Substitutions in a minibinder against a KCTD6-like protein

The target was BTB/POZ domain-containing protein KCTD6-like, from Echinodermata.

Target sequence: MDLHEDDVLELNVGGCFYSTNRSTLTRYPDSMLGAMFSGRLPSKVDQCNRYIIDGDGPTFRHVLNFLRRSKLILPDGFKEWDILSIEADFYQIEDLIRLIEKAREQIRRDEERERTRAY

Starting binder sequence: SSERARRRFKMLFMYALWELGLEGEEDIEELFEEAYEIFNSIVDDMDELTDEEAVEIIKALIKYIRARR

Folding the sequences together gives this model.
């Protein structure tokens, strides 16, 4: 059988379960995830052979989607910027940190413009 | 470059915190700056260390700094 992504990893992120390819997790080799899943740093597994990542489980959905698409894609009206920033910094995914910062700055500028325009 | 070394150190520092169960500490930024200062005083070239070797040094530094407080 010729499988390109036969190294599918099962993750336990703060009690939330995810499945993804090793290549997704290592796309940013200078990140903590890149180091852990390329073998430069140890990884731990739980009793069900899921790799343990001690981060915020629900927020990891957004981190993983960034790793999958190399884009910051969030639902309309997303509010949880502080925890997303903290988690991106925890994983040391520099490109994601930068995109979150850029998005938050744009939101601040838009709010200031609306405040000024309304007055 | 020293900018690259600082970024690598921060990634390894965050990993070390996680291994020690300290990722929720309130003074992480202060701890980071002190650990980085001491690390640079005792390690000449970070590129000569594996990630695992550097993490062991960083864990020892974190424990040392916390014990002084």
């Amino acid at each position: 059988m010729d499988l390109h992504e036969d190294d599918v990893l099962e993750l336990n992120v703060g009690g939330c379960f995810y499945s993804t390819n090793r290549s997704t997790l290592t796309r940013y080799p200078d990140s903590m995830l890149g180091a852990m899943f390329s073998g430069r740093l140890p990884s731990k597994v739980d009793q069900c052979n899921r790799y343990i990542i001690d981060g915020d489980g629900p927020t990891f959905r957004h981190v993983l989607n960034f790793l999958r698409r190399s884009k910051l894609i969030l639902p309309d009206g997303f509010k949880e910027w502080d925890i997303l920033s903290i988690e991106a910094d925890f994983y040391q995914i520099e490109d994601l940190i930068r995109l979150i910062e850029k998005a938050r700055e744009q939101i601040r500028r838009d709010e200031e413009r609306e405040r000024t325009r309304a007055y | 470059s020293s900018e690259r070394a600082r970024r690598r150190f921060k990634m390894l520092f965050m990993y070390a915190l996680w291994e020690l169960g300290l990722e929720g500490e309130e003074d992480i930024e202060e701890l980071f700056e002190e650990a980085y200062e001491i690390f640079n005083s005792i390690v000449d070239d970070m590129d000569e260390l594996t990630d695992e070797e550097a993490v062991e040094i960083i864990k020892a530094l974190i424990k040392y700094i916390r014990a002084r407080r």

All structures and binding outcomes described here were computed rather than measured.

The first variant combined R7Y and E23Q. Binder Arg7, on helix 1, grazed target Gln92, and loop residue Glu23 lay near the similarly charged target Asp54. The pair seemed to diminish predicted affinity greatly. No reliable pose emerged, so the contacts could not explain why relieving an apparent repulsion failed to help.

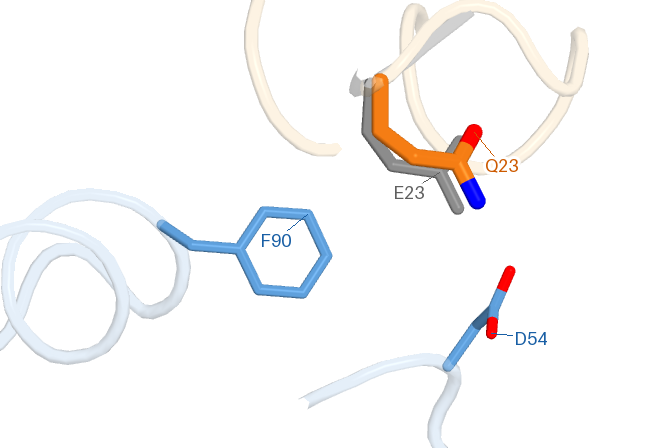
E23Q laid onto the earlier pose near target Asp54 and Phe90, with the old side chain gray, the new one orange and target residues blue. Dashes in these pictures mark polar contacts in a single prediction; the description keeps to bonds found in a majority of the models.

Next came K10R and Y64E. Binder Lys10 formed a salt bridge with target Asp89 and rested against target Gln92, while Tyr64 on helix 3 had no lasting contact. The predicted affinity exceeded that of the start, and this variant became the reference. Arg10 kept both partners and Glu64 stayed out of contact. Arginine's broader charged group may suit Asp89, although the two substitutions were not separated.

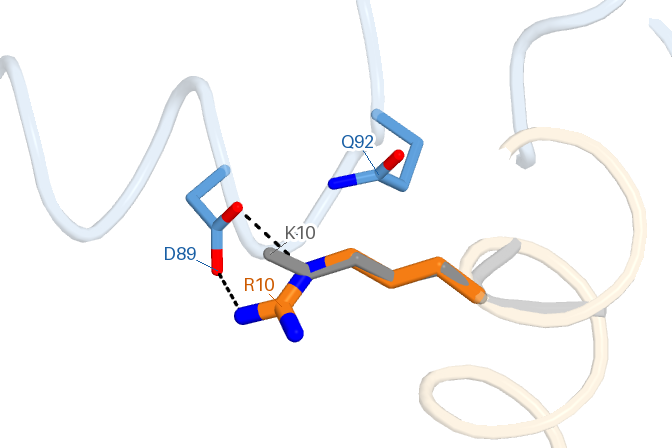
K10R beside target Asp89 and Gln92.

R10N and W18K replaced that arginine and a helix 1 tryptophan lying against target Met36, Asp54 and Phe90. This binder was predicted to be a far weaker hit than the reference. Asn10 hydrogen-bonded to target Gln92 but had no salt bridge, and Lys18 touched only Phe90. Losing an ion pair and much nonpolar packing together probably accounted for the drop.

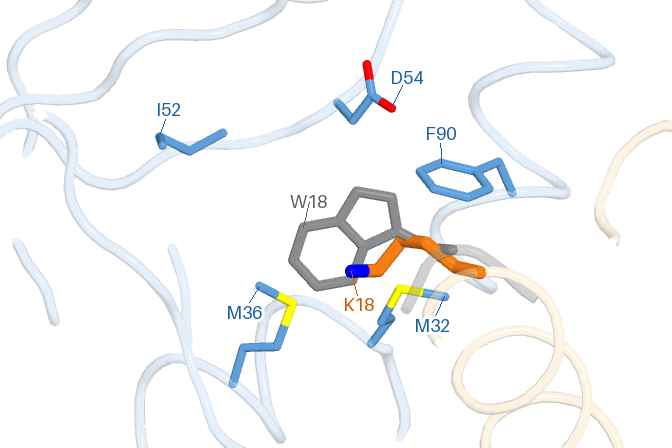
W18K among target Met32, Met36, Ile52, Asp54 and Phe90.

E25Y and E52L changed a loop glutamate with no steady partner and a helix 3 glutamate resting on target Leu41 and Pro42. Essentially no effect on affinity was expected, and the reference stood. Tyr25 found no partner and Leu52 touched only Pro42, suggesting that added hydrophobicity there offered little.

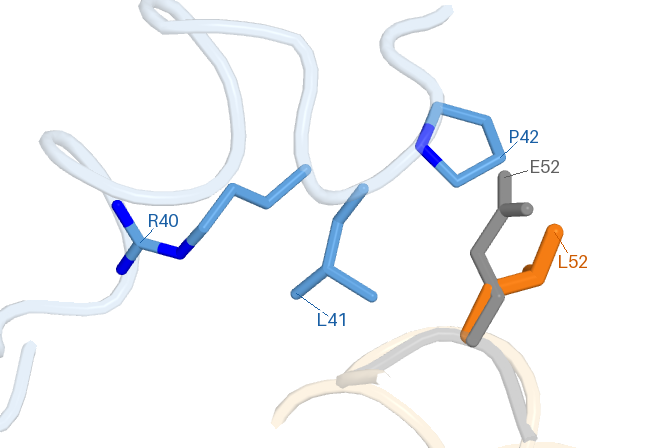
E52L near target Arg40, Leu41 and Pro42.

M14L and D51E altered binder Met14, which lay against target Phe90, and Asp51, which touched target Leu41 and formed a salt bridge with target Arg40. Engineered into the reference, they loosened modelled binding drastically. The variant could not be placed with confidence. Both changes are chemically conservative, so side-chain shape or reach may have mattered at one or both sites.

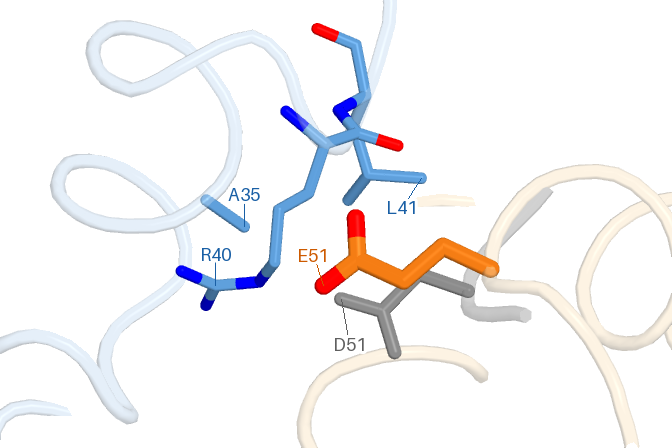
D51E laid onto the earlier pose, with target Ala35, Arg40 and Leu41.

Y15F was then paired with D51E, again lengthening the partner of target Arg40. Binder Tyr15 sat against target Met32, Met36 and Leu41 and hydrogen-bonded to the backbone of Pro42. The pair seemed to reduce computed affinity sharply. Phe15 contacted Arg40 and Pro42 instead of the methionines, Glu51 only brushed Arg40, and binder Met11 lost target Ser31. The missing hydroxyl, the longer acid or both may have shifted the binder.

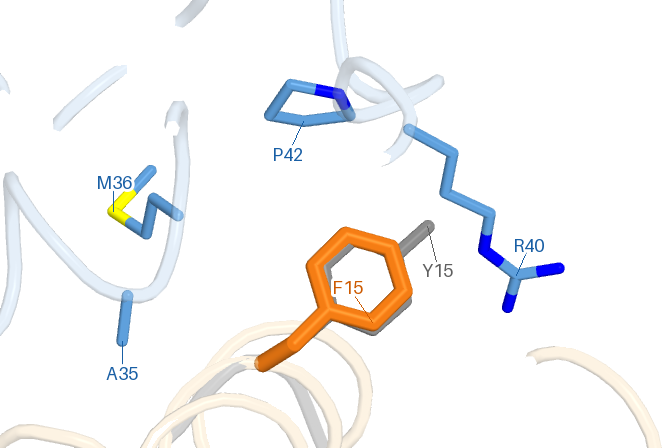
Y15F with the old binder laid onto the new pose, near target Ala35, Met36, Arg40 and Pro42.

The next variant carried W18N, E19Y and E25Y. Binder Trp18 covered target Met36, Asp54 and Phe90, whereas neither glutamate had a steady contact. Its predicted affinity surpassed that of the reference, and all three substitutions were carried forward. Asn18 touched target Met32 and Phe90 and hydrogen-bonded to the target backbone at Ile52 and Asp54. Tyr19 leaned on target Lys44 and bonded to it through its own backbone, while Tyr25 stayed free.

Binder Leu22 also gained a main-chain hydrogen bond to Asp54 and packing against Asp54 and Phe90, and binder Glu23 no longer crowded Asp54. A small amide in place of the bulky indole plausibly let the end of helix 1 settle closer, outweighing packing lost by binder Arg7 and Leu12, but no single substitution could be credited.

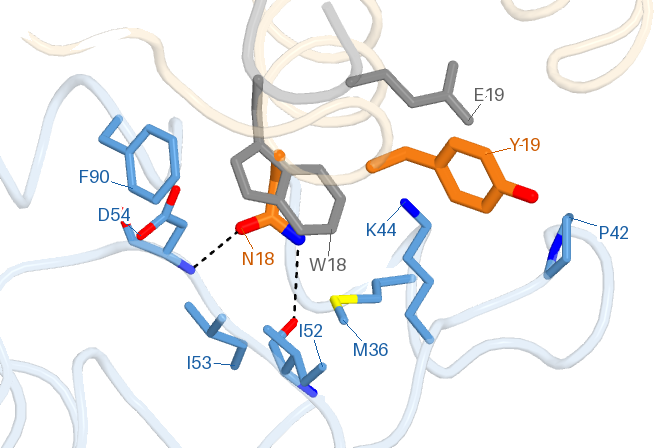
W18N and E19Y among target Met36, Pro42, Lys44, Ile52, Asp54 and Phe90.

R10K and Y19Q changed the binder residues facing target Asp89 and Gln92, and target Lys44, respectively. The resulting binder was modelled as a weaker hit than the reference. Lys10 kept both contacts, but Gln19 scarcely reached Lys44, and the hydrogen bonds from binder Asn18 and Leu22 to the Ile52–Asp54 stretch of the target disappeared. The tyrosine ring may have helped seat its neighbours.

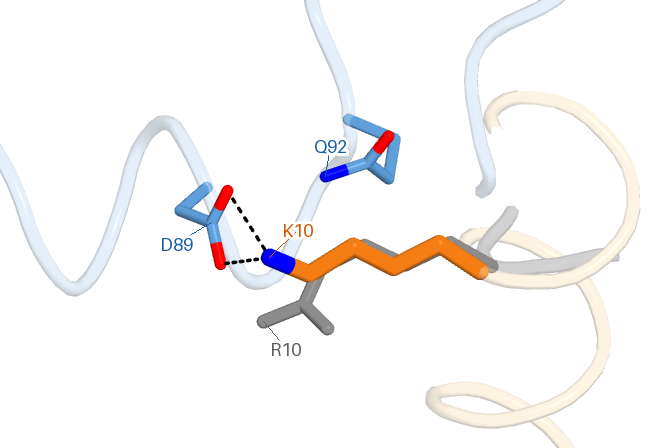
R10K beside target Asp89 and Gln92.

E3R and Y15L followed. Binder Glu3 had no lasting contact, while Tyr15 still met target Met32, Met36, Leu41 and the Pro42 backbone. The predicted effect on affinity was beneficial, and both substitutions entered the reference. Arg3 stayed out of contact and Leu15 kept just the two methionines. Binder Arg7 gained a salt bridge to target Glu94, and Asn18 added contacts with target Met36 and Lys44, although binder Asp51 lost its salt bridge to target Arg40. A compact aliphatic residue may have let the helix sit better, though a longer-range contribution from Arg3 remained possible.

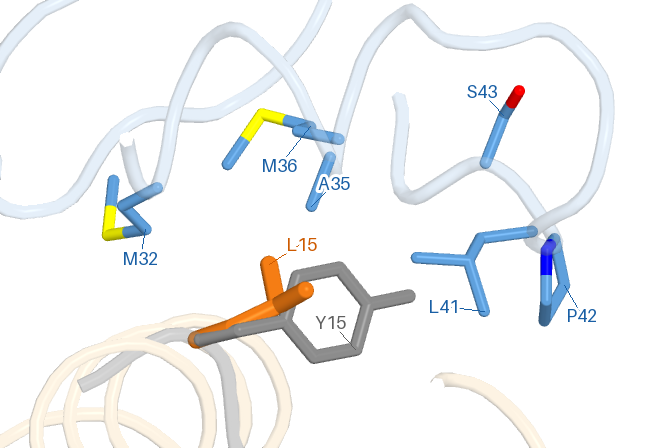
Y15L among target Met32, Ala35, Met36, Leu41 and Pro42.

R10K, Y19E and L22V came together. Binder Arg10 paired with target Asp89, Tyr19 hydrogen-bonded to target Pro42 and Lys44, and Leu22 lay on target Asp54 and Phe90. Built into the reference, the three loosened predicted binding. Lys10 kept its salt bridge, but Glu19 lost Pro42, Val22 lost Phe90, and binder Arg7 lost its ion pair. Valine was perhaps too short, and the new acid formed no salt bridge with Lys44 to compensate.

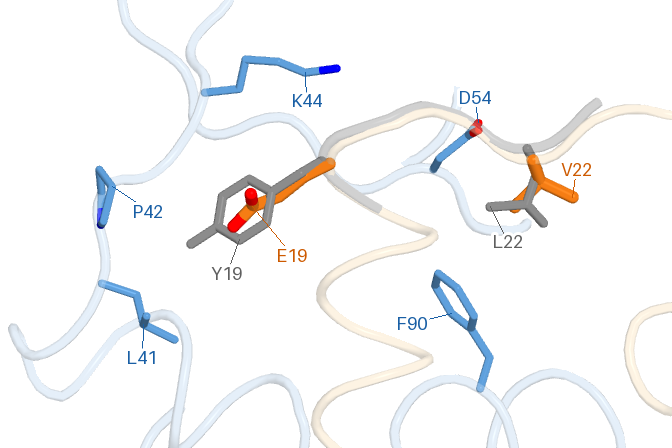
L22V and Y19E near target Leu41, Pro42, Lys44, Asp54 and Phe90.

M14Q, L20F and G21Y replaced binder Met14, on target Phe90, and two residues at the end of helix 1 that skimmed target Lys44, with Gly21 also near target Asp54. They seemed to diminish predicted affinity severely, and no dependable pose resulted. A polar amide may suit Phe90 poorly, or the two rings may have crowded the turn.

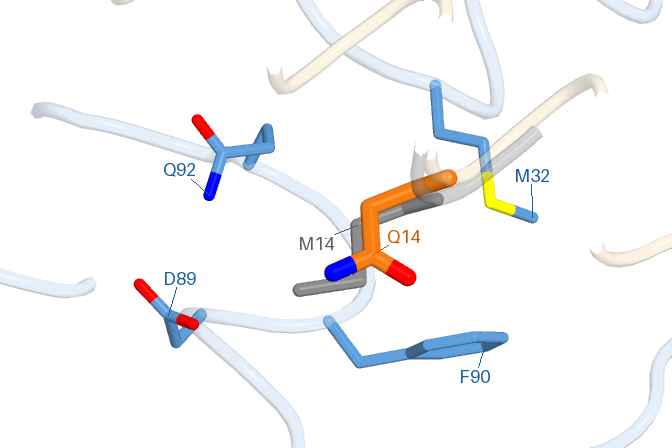
M14Q near target Met32, Asp89, Phe90 and Gln92.

R10V and E52V removed the arginine paired with target Asp89 and the glutamate resting on target Leu41. The computed affinity trailed that of the reference. Val52 still touched Leu41 and Val10 still touched target Gln92, so the lost salt bridge to Asp89 was the likeliest cause, even though binder Asp51 regained its own with target Arg40.

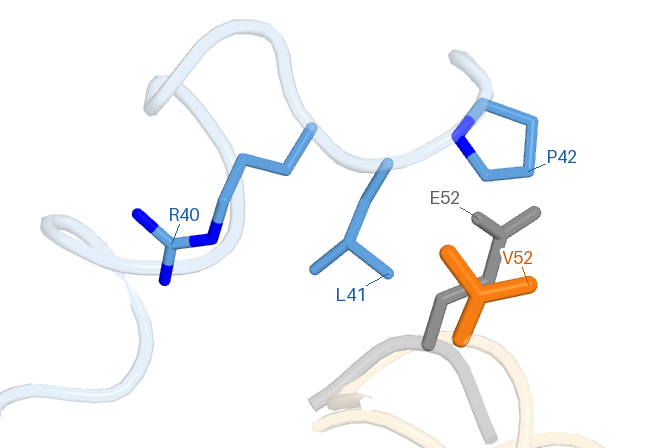
E52V near target Arg40, Leu41 and Pro42.

M11K and E29K introduced two lysines. Binder Met11 nestled among target Asp30, Ser31, Met32, Ala35 and Gln92, and Glu29 on helix 2 lay near target Asp89. This binder was predicted to be a much weaker hit, with no trustworthy pose. Burying a charge at position 11 probably cost more than reversing the charge near Asp89 could return.

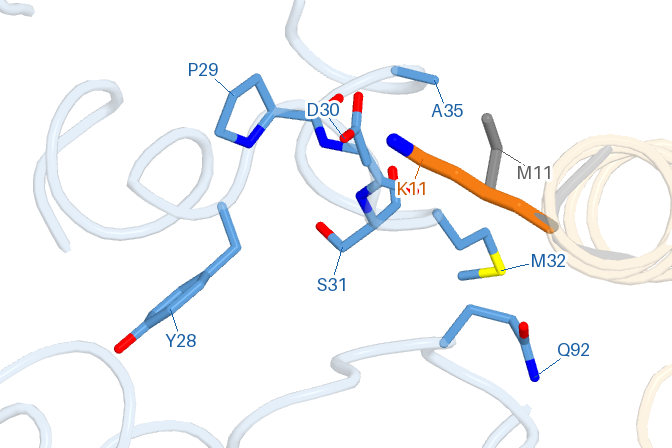
M11K laid onto the earlier pose, among target Asp30, Ser31, Met32, Ala35 and Gln92.

G21Y and E52K changed the loop glycine skimming target Lys44 and Asp54 and the glutamate on target Leu41. The expected effect on affinity was strongly detrimental. Lys52 kept Leu41, but Tyr21 found no partner, binder Asn18 and Tyr19 lost their main-chain bonds to Lys44, and Asn18 left target Met36. Glycine may permit a turn that tyrosine cannot easily adopt.

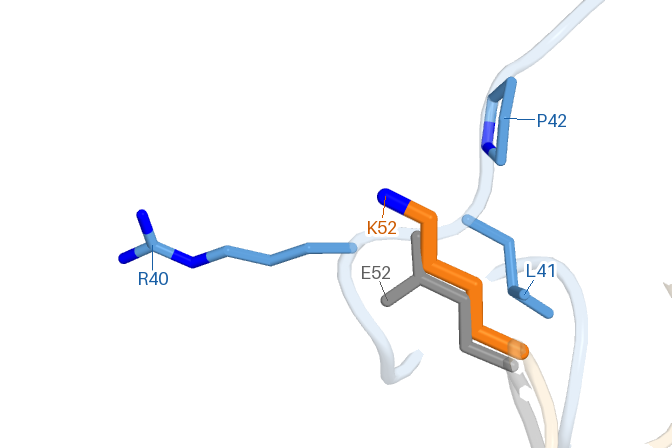
E52K near target Arg40, Leu41 and Pro42.

N18I, L22H and D51L were tried next. Binder Asn18 bonded to the target backbone at Ile52 and Asp54, Leu22 covered target Asp54 and Phe90, and Asp51 lightly touched target Ala35, Arg40 and Leu41. Placed in the reference, they greatly loosened modelled binding and left the pose uncertain. Isoleucine cannot make the amide's hydrogen bonds, which was one plausible cause among three changes.

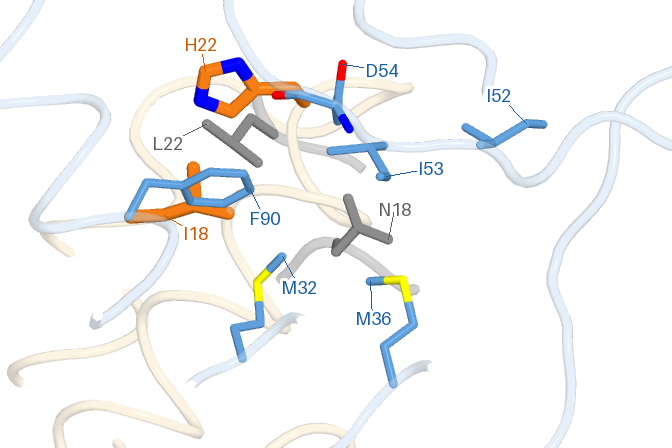
N18I and L22H laid onto the earlier pose, near target Met32, Met36, Ile52, Asp54 and Phe90.

M14R and D51S replaced the methionine on target Phe90 and the aspartate lightly touching the target around Arg40. They seemed to cut predicted affinity steeply, and no convincing pose was found. Every variant that replaced Met14 had now fared this way, suggesting a need for its flexible, nonpolar chain, although it was never changed alone.

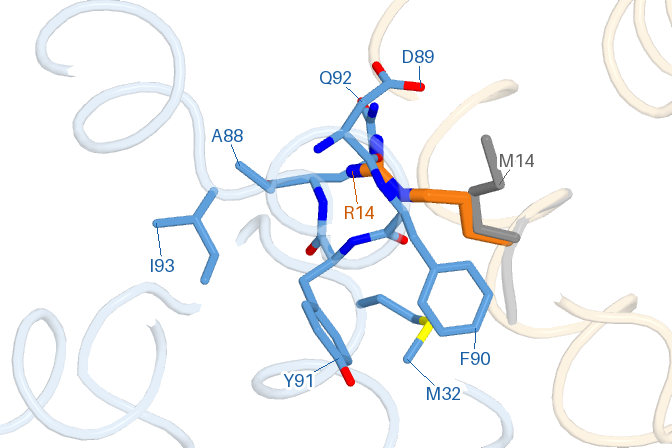
M14R laid onto the earlier pose, near target Met32, Asp89, Phe90 and Gln92.

E29D and E52K shortened the acid near target Asp89 and reversed the charge beside target Leu41. The predicted affinity roughly equalled that of the reference, which was retained. Asp29 remained near Asp89 and Lys52 stayed on Leu41. This tolerance of Lys52 pointed to G21Y as the probable liability in their earlier pairing.

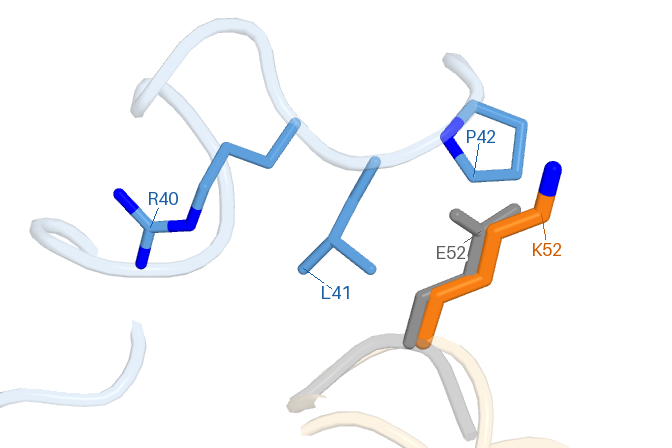
E52K beside target Arg40, Leu41 and Pro42.

N18Q and Y19Q altered binder Asn18, which touched target Met36 and Phe90 besides making its hydrogen bonds, and Tyr19, which bonded to target Pro42 and Lys44. This binder was computed to be a far weaker hit. Gln18 still reached the target backbone at Ile52 and Asp54 but lost its packing, Gln19 lost Pro42, and binder Leu22 came off Asp54. One extra methylene at position 18 may have held the helix away, compounded by loss of the ring.

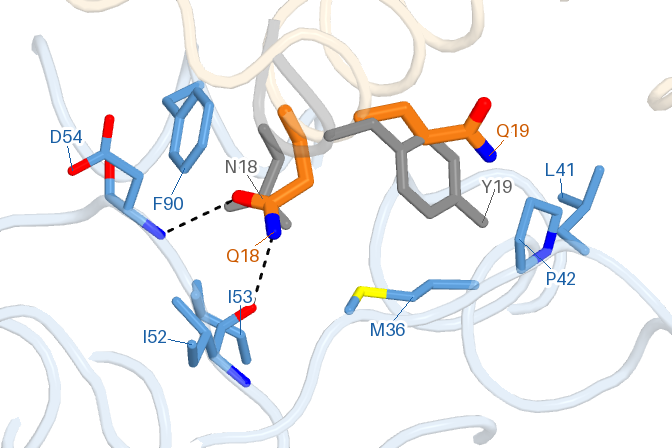
N18Q and Y19Q among target Met36, Pro42, Ile52, Asp54 and Phe90.

M11W, L22Y and D51P changed the methionine enclosed near target Met32 and Ala35, the leucine on target Asp54 and Phe90, and the aspartate near target Arg40. Engineered into the reference, they loosened predicted binding by a wide margin. With no credible pose the cause was uncertain, but the rings may have been too large, and proline may have disturbed helix 3.

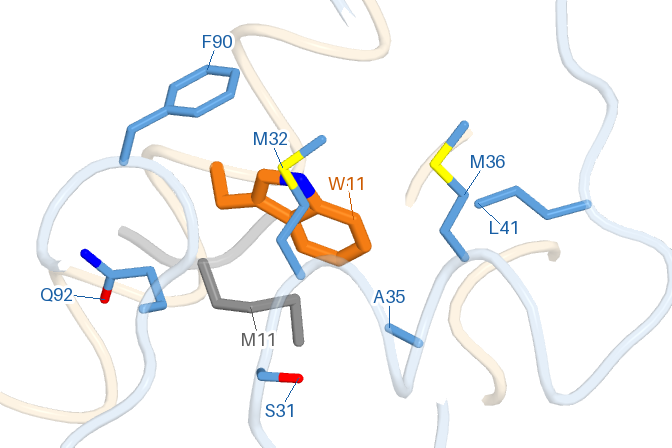
M11W among target Ser31, Met32, Ala35, Met36 and Gln92.

The best design carried E3R, K10R, Y15L, W18N, E19Y, E25Y and Y64E. It had a confidently modelled interface and was predicted to bind far better than the start.

Final binder sequence: SSRRARRRFRMLFMLALNYLGLEGYEDIEELFEEAYEIFNSIVDDMDELTDEEAVEIIKALIKEIRARR

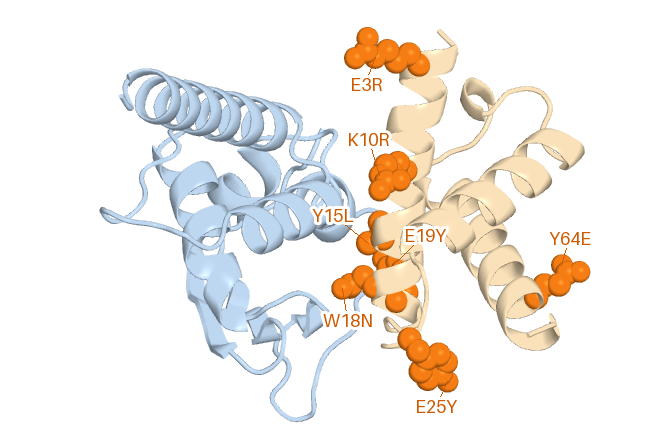
The whole final complex, with the target pale blue, the binder pale orange and side chains that differ from the start as orange spheres.

The predictions favored an interface carried by binder helix 1 and the loop after it. Its core was nonpolar and moderate in size, with Met11 against target Asp30 to Met32, Ala35 and Gln92, Leu15 on target Met32 and Met36, and Met14 and Leu22 on target Phe90. Beside this core they favored a short amide at binder position 18 to hydrogen-bond with the target backbone at Ile52 and Asp54, tyrosine at 19 near target Pro42 and Lys44, and glycine at 21 for the turn. Arginines at binder positions 7 and 10 matched target Glu94 and Asp89, while binder position 52 tolerated quite different side chains.

Because substitutions always came in groups, these preferences remained inferences. Within that limit, the predictions disfavored charge or bulk at binder position 11, replacing Met14 or Leu22, losing the positive charge at 10, a longer or nonpolar substitute for Asn18, glutamine or glutamate in place of Tyr19, and a ring at 21. Every variant that changed binder Asp51 also fared badly, so keeping it looked prudent despite its slight final contacts.